# Substitutions in an antibody Fv directed at a putative peptidoglycan-binding domain

The target is a putative peptidoglycan binding domain-containing protein from Eubacteriales. Its site consists mostly of loops, with a small helical contribution, and presents an exposed tryptophan, isoleucines, glycines and several arginines.

Target sequence: MVCRRRILRIGNWGDDVAILQNTLASLDYYTGPIDGIFGPLTRQAVMRLQADNGLVPDGIVGPLTYNVIDQLVP

Starting Fv: VH: QVQLVQSGAEVKKPGASVKVSCKAFGYTFTDYFIHWVRQAPGQGLEWVGWIYLEIGETNYAQKFQGRVTMTRDTSISTAYMELSRLRSDDTAVYYCARAELGNNPLDIWGQGTMVTVSS VL: DIQMTQSPSSVSASVGDRVTIACRASESVDKYLNWYQQRPGKAPQLLIYAASKLQSGVPSRFSGSGSGTDFTLTINSLQPEDFATYYCQQQYDDEDTFGGGTKLEIK

All structures and outcomes here are computed, and none has been tested experimentally. Residues are numbered sequentially along each chain.

In the starting model, heavy Trp50, Tyr52, Phe33 and Ile55 rest against target Arg9, Ile10, Gly11 and Arg43, respectively, while heavy Glu57 pairs with both arginines. The light chain covers target Arg6 and Trp13. Each mutant is built on and compared with the reference, the best design up to that point.

## Heavy glycine 102 to proline

Heavy Gly102, in CDR-H3, grazes target Gly11, Trp13 and Ile37. The predicted effect of proline on binding is a large reduction. No reliable complex emerges, so contacts cannot explain the loss, although proline may forbid a loop conformation that glycine allows. The starting design remains the reference.

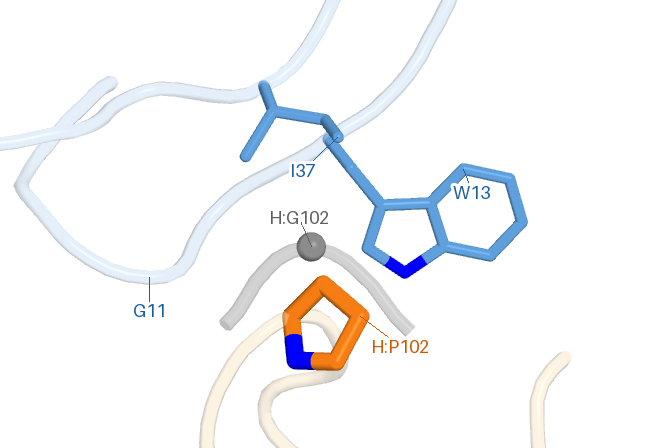
Heavy glycine 102 to proline, with the old residue in gray, the new in orange, and target Gly11, Trp13 and Ile37 in blue. In every panel, a dashed line is a polar contact in that particular model; the text goes by what most predictions agree on, which may be fewer bonds.

## Light tyrosine 32 to histidine

Light Tyr32, in CDR-L1, lies against target Arg6 and Trp13, hydrogen bonding to the arginine and the tryptophan's backbone. The histidine mutant is predicted to be a much stronger binder and becomes the reference. His32 gives up target Arg6 but keeps the Trp13 contacts and adds a hydrogen bond to that residue. Its compact polar ring may fit better beside the tryptophan. Elsewhere, heavy Phe33 reaches target Ile10, and light Lys31 leaves target Trp13.

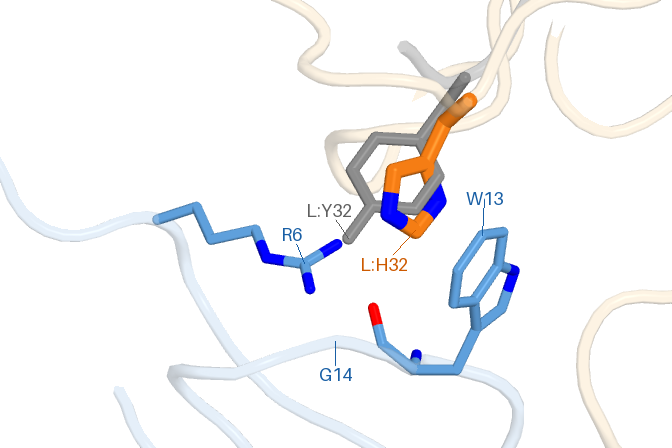
Light tyrosine 32 to histidine, beside target Arg6, Trp13 and Gly14.

## Heavy phenylalanine 33 to histidine and light histidine 32 to leucine

Heavy Phe33, in CDR-H1, covers target Ile10 and Gly11, while light His32 hydrogen bonds to target Trp13. Together, the substitutions are expected to make the Fv stick far less tightly, and both are dropped. The binding geometry is uncertain. Adding polarity at a nonpolar contact and removing hydrogen bonding groups could each contribute.

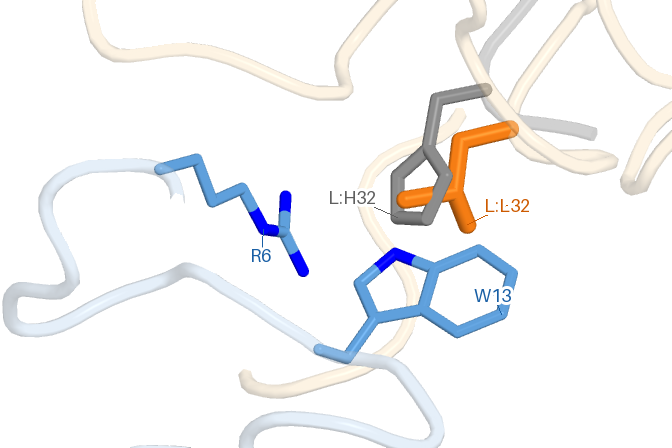
Light histidine 32 to leucine, near target Arg6 and Trp13.

## Heavy phenylalanine 33 to leucine

Here only heavy Phe33, over target Ile10 and Gly11, changes. Once leucine is introduced, the modelled interaction weakens, so phenylalanine stays. Leu33 makes no lasting target contact, suggesting that hydrophobicity is insufficient without the ring's reach and flat face.

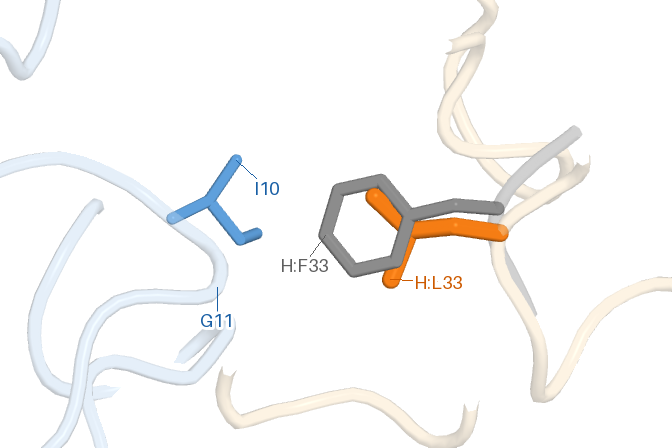
Heavy phenylalanine 33 to leucine, with target Ile10 and Gly11.

## Light histidine 32 to valine

Light His32 both leans on and hydrogen bonds to target Trp13. The valine mutant's computed affinity comes out behind the reference, which is retained. Val32 still touches the tryptophan, but its short, branched side chain probably offers too little to offset the lost hydrogen bonds.

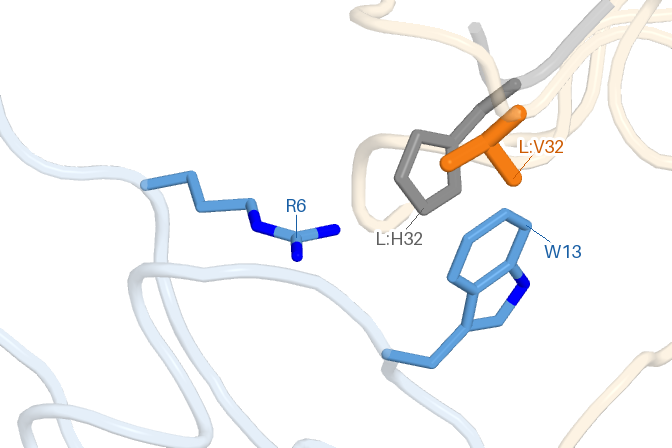
Light histidine 32 to valine, with target Arg6 and Trp13.

## Heavy phenylalanine 33 to tyrosine and light tyrosine 92 to lysine

Heavy Phe33 contacts target Ile10 and Gly11. Light Tyr92, in CDR-L3, lies along target Arg6 and hydrogen bonds to it through its own backbone. This mutant shows a large predicted loss in affinity and is set aside. It cannot be placed reliably on the target. The added hydroxyl might crowd the interface, or lysine might repel the arginine.

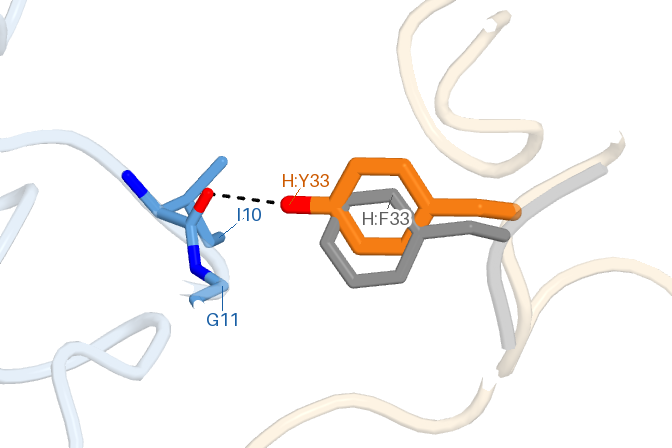
Heavy phenylalanine 33 to tyrosine, with target Ile10 and Gly11.

## Heavy threonine 58 to aspartate and proline 105 to serine

The backbone of heavy Thr58, in CDR-H2, hydrogen bonds to target Arg9, whereas heavy Pro105, in CDR-H3, has no consistent target contact. The predicted effect on binding is an improvement, and both substitutions enter the reference. Contacts at both positions are unchanged and do not explain the gain. Aspartate may complement the arginine-rich site, or serine may relax the loop.

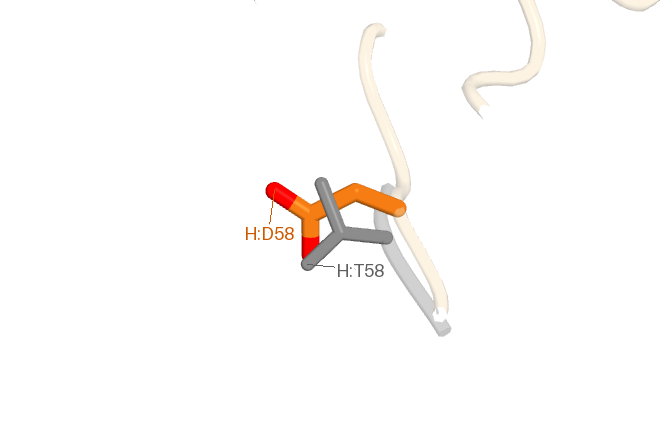
Heavy threonine 58 to aspartate, with no target residue near enough to draw.

## Heavy asparagine 103 to phenylalanine and leucine 106 to proline

In CDR-H3, heavy Asn103 hydrogen bonds through its backbone to target Trp13, and heavy Leu106 has no steady partner on the target. The mutant is a stronger binder in the prediction and becomes the reference. Phe103 keeps the bond and adds packing against the tryptophan. Heavy Tyr52 and Glu57 gain contact with target Pro40 and Ile10, respectively, while heavy Asn104 loses its hydrogen bond to the target Gly11 backbone. Extra packing, a stiffer loop or both may be responsible.

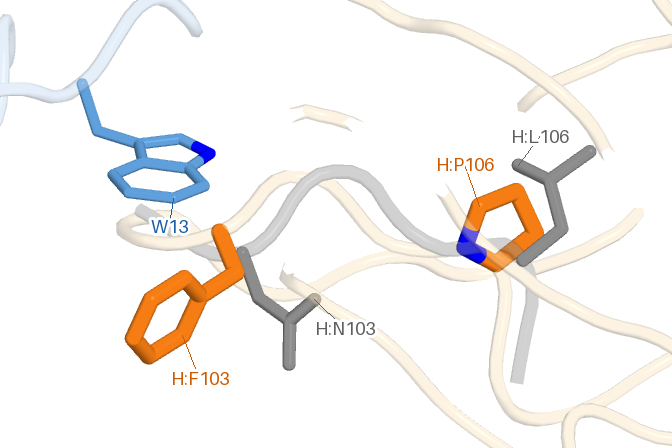
Heavy asparagine 103 to phenylalanine and leucine 106 to proline, with target Trp13.

## Heavy tyrosine 52 to arginine and phenylalanine 103 to isoleucine

Heavy Tyr52, in CDR-H2, spans target Ile10 and Pro40, and heavy Phe103 engages target Trp13. The pair is predicted to make the Fv hold far less tightly and is not kept. Arg52 retains only target Ile10, and Ile103 touches the tryptophan without the backbone bond. Heavy Leu101 gains target Pro40, but heavy Ile55 leaves target Arg43 and heavy Asn59 loses its hydrogen bond to target Arg9. Positive charge near these arginines plausibly unsettles CDR-H2.

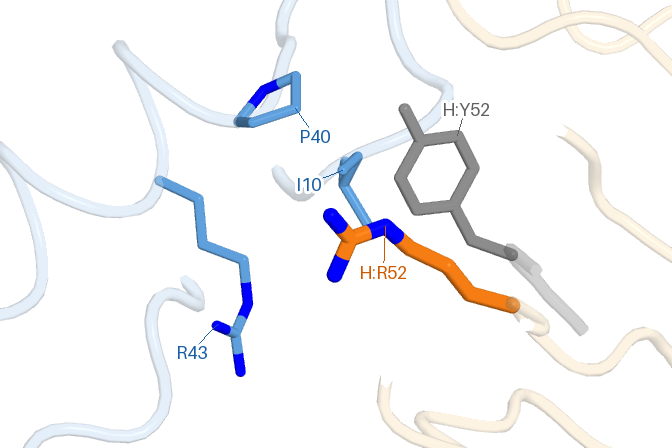
Heavy tyrosine 52 to arginine, with target Ile10, Pro40 and Arg43.

## Heavy leucine 101 to histidine and glycine 102 to tyrosine

Heavy Leu101 sits on target Gly39, and heavy Gly102 brushes target Gly11, Trp13 and Ile37. With both replaced, the computed interaction weakens, and the reference stands. Tyr102 settles against target Ile37, which His101 only skims. That packing apparently fails to offset the lost leucine contact or reduced loop flexibility.

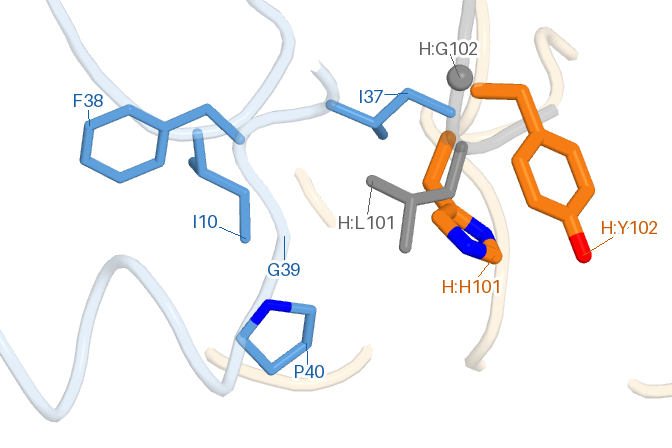
Heavy leucine 101 to histidine and glycine 102 to tyrosine, near target Ile37, Phe38, Gly39 and Pro40.

## Heavy glutamate 57 to arginine

Heavy Glu57, in CDR-H2, forms salt bridges with target Arg9 and Arg43 and touches target Ile10. The arginine mutant's predicted affinity falls behind, so glutamate stays. Arg57 lies against target Arg43, placing like charges together. Exchanging salt bridges for repulsion is the likely cost.

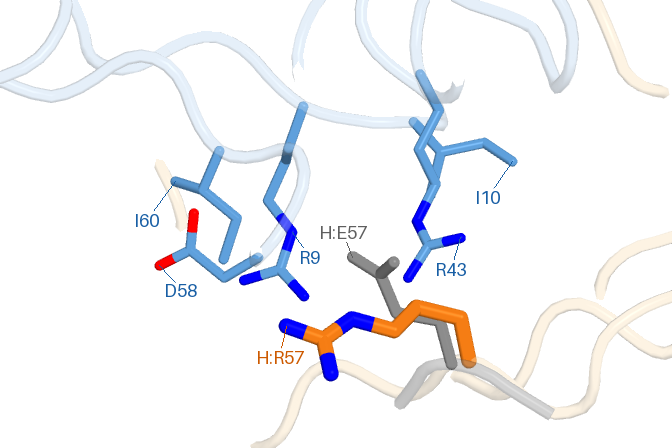
Heavy glutamate 57 to arginine, near target Arg9, Ile10 and Arg43.

## Light histidine 32 to phenylalanine

Light His32 holds target Trp13 through packing and hydrogen bonds. With phenylalanine, the Fv is expected to lose affinity, and histidine is retained. Phe32 contacts target Arg6 and Trp13 without hydrogen bonding. Heavy Asn59, heavy Phe103 and light Tyr92 also lose hydrogen bonds to the target, suggesting that the larger ring shifts the fit.

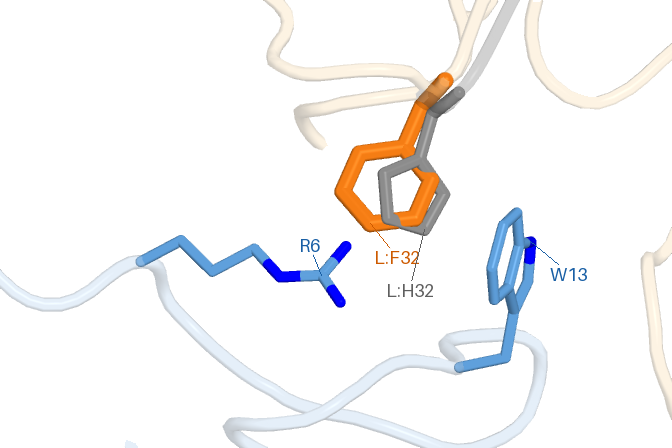
Light histidine 32 to phenylalanine, with target Arg6 and Trp13.

## Heavy phenylalanine 103 to threonine and light histidine 32 to methionine

Both original residues touch and hydrogen bond to target Trp13. The predicted effect on binding is roughly neutral, and the reference is unchanged. Thr103 and Met32 keep the packing but lose the bonds, so the contacts do not explain the tie. Flexible methionine may fit the tryptophan well enough to compensate.

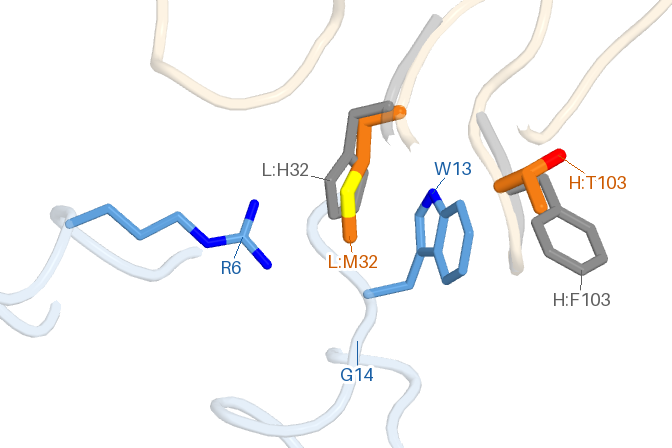
Light histidine 32 to methionine and heavy phenylalanine 103 to threonine, with target Arg6, Trp13 and Gly14.

## Heavy aspartate 58 to threonine and phenylalanine 103 to glycine

Heavy Asp58 and Phe103 hydrogen bond through their backbones to target Arg9 and Trp13, respectively. The mutant is modelled as a weaker binder and is discarded. The restored Thr58 keeps its bond, while Gly103 scarcely reaches the tryptophan. Lost packing and lost negative charge could both matter.

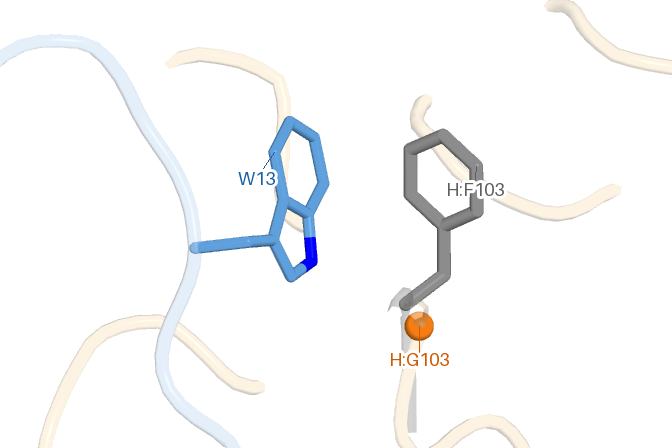
Heavy phenylalanine 103 to glycine, beside target Trp13.

## Heavy glutamate 57 to methionine and light tyrosine 92 to threonine

Heavy Glu57 bridges target Arg9 and Arg43, and light Tyr92 flanks target Arg6. These substitutions are predicted to loosen binding greatly, and neither is kept. Met57 touches only target Ile10, and Thr92 retains only its backbone bond. Target Arg9 loses hydrogen bonds to heavy Asp58 and Asn59 and pairs with light Asp94. Neither that salt bridge nor new contacts between light His32 and target Arg6 appear to compensate.

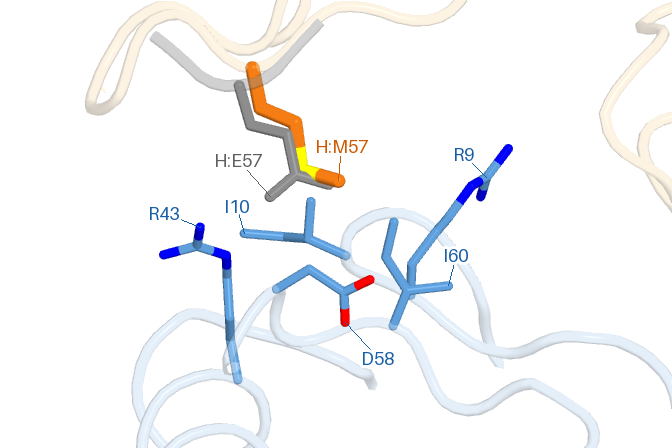
Heavy glutamate 57 to methionine, near target Arg9, Ile10 and Arg43.

## Heavy phenylalanine 33 to arginine and leucine 101 to threonine

Heavy Phe33 covers target Ile10 and Gly11, and heavy Leu101 covers target Gly39. The mutant's computed affinity comes out far behind the reference, which stands. Arg33 only grazes target Gly11, and Thr101 has no stable contact. Heavy Tyr52 and Glu57 also lose their packing with target Pro40 and Ile10, respectively. Polar side chains probably suit these nonpolar patches poorly.

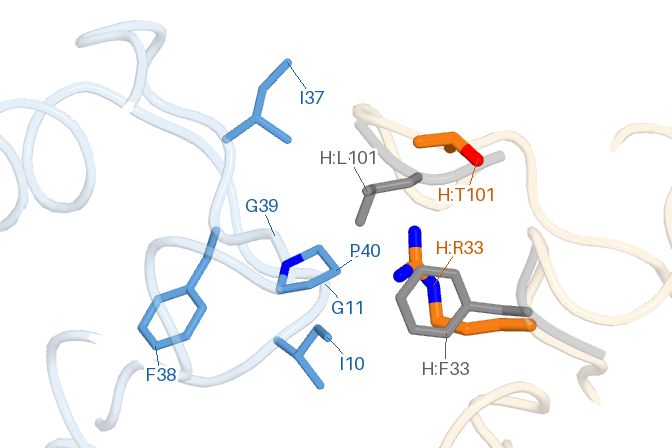
Heavy leucine 101 to threonine and phenylalanine 33 to arginine, near target Ile10, Gly11, Ile37 and Gly39.

## The resulting design

The best design combines light tyrosine 32 to histidine with heavy threonine 58 to aspartate, asparagine 103 to phenylalanine, proline 105 to serine and leucine 106 to proline. It is predicted to bind far better than the start, with a confidently modelled interface.

Final Fv: VH: QVQLVQSGAEVKKPGASVKVSCKAFGYTFTDYFIHWVRQAPGQGLEWVGWIYLEIGEDNYAQKFQGRVTMTRDTSISTAYMELSRLRSDDTAVYYCARAELGFNSPDIWGQGTMVTVSS VL: DIQMTQSPSSVSASVGDRVTIACRASESVDKHLNWYQQRPGKAPQLLIYAASKLQSGVPSRFSGSGSGTDFTLTINSLQPEDFATYYCQQQYDDEDTFGGGTKLEIK

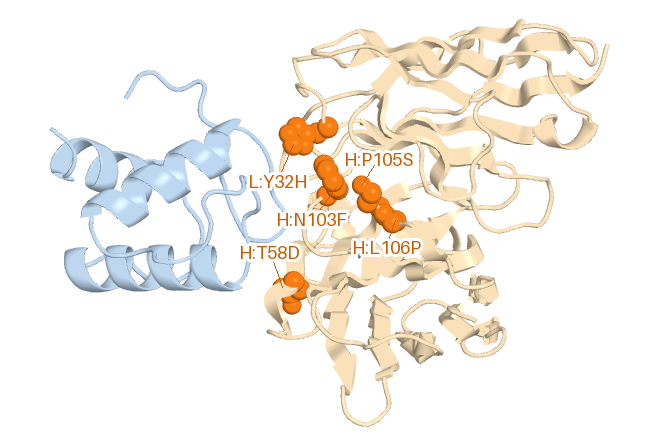
The final complex, with the target in pale blue, the Fv in pale orange and side chains that differ from the start as orange spheres.

## What the predictions favor

Around target Trp13, the predictions favor packing from both chains. Histidine at light 32 outperforms tyrosine, phenylalanine and valine. Phenylalanine at heavy 103 is supported only by paired substitutions, and the tie with light Met32 plus heavy Thr103 suggests that neither ring is indispensable.

Over target Ile10, Gly11, Gly39 and Pro40, they favor broad nonpolar surfaces: phenylalanine at heavy 33 and, on paired evidence, tyrosine at heavy 52 and leucine at heavy 101. The target arginines are best met by glutamate at heavy 57, with probable help from light Tyr92 and possibly heavy Asp58.

The changes to avoid are positive charge near those arginines, loss of the phenyl ring at heavy 33, and proline in place of heavy Gly102.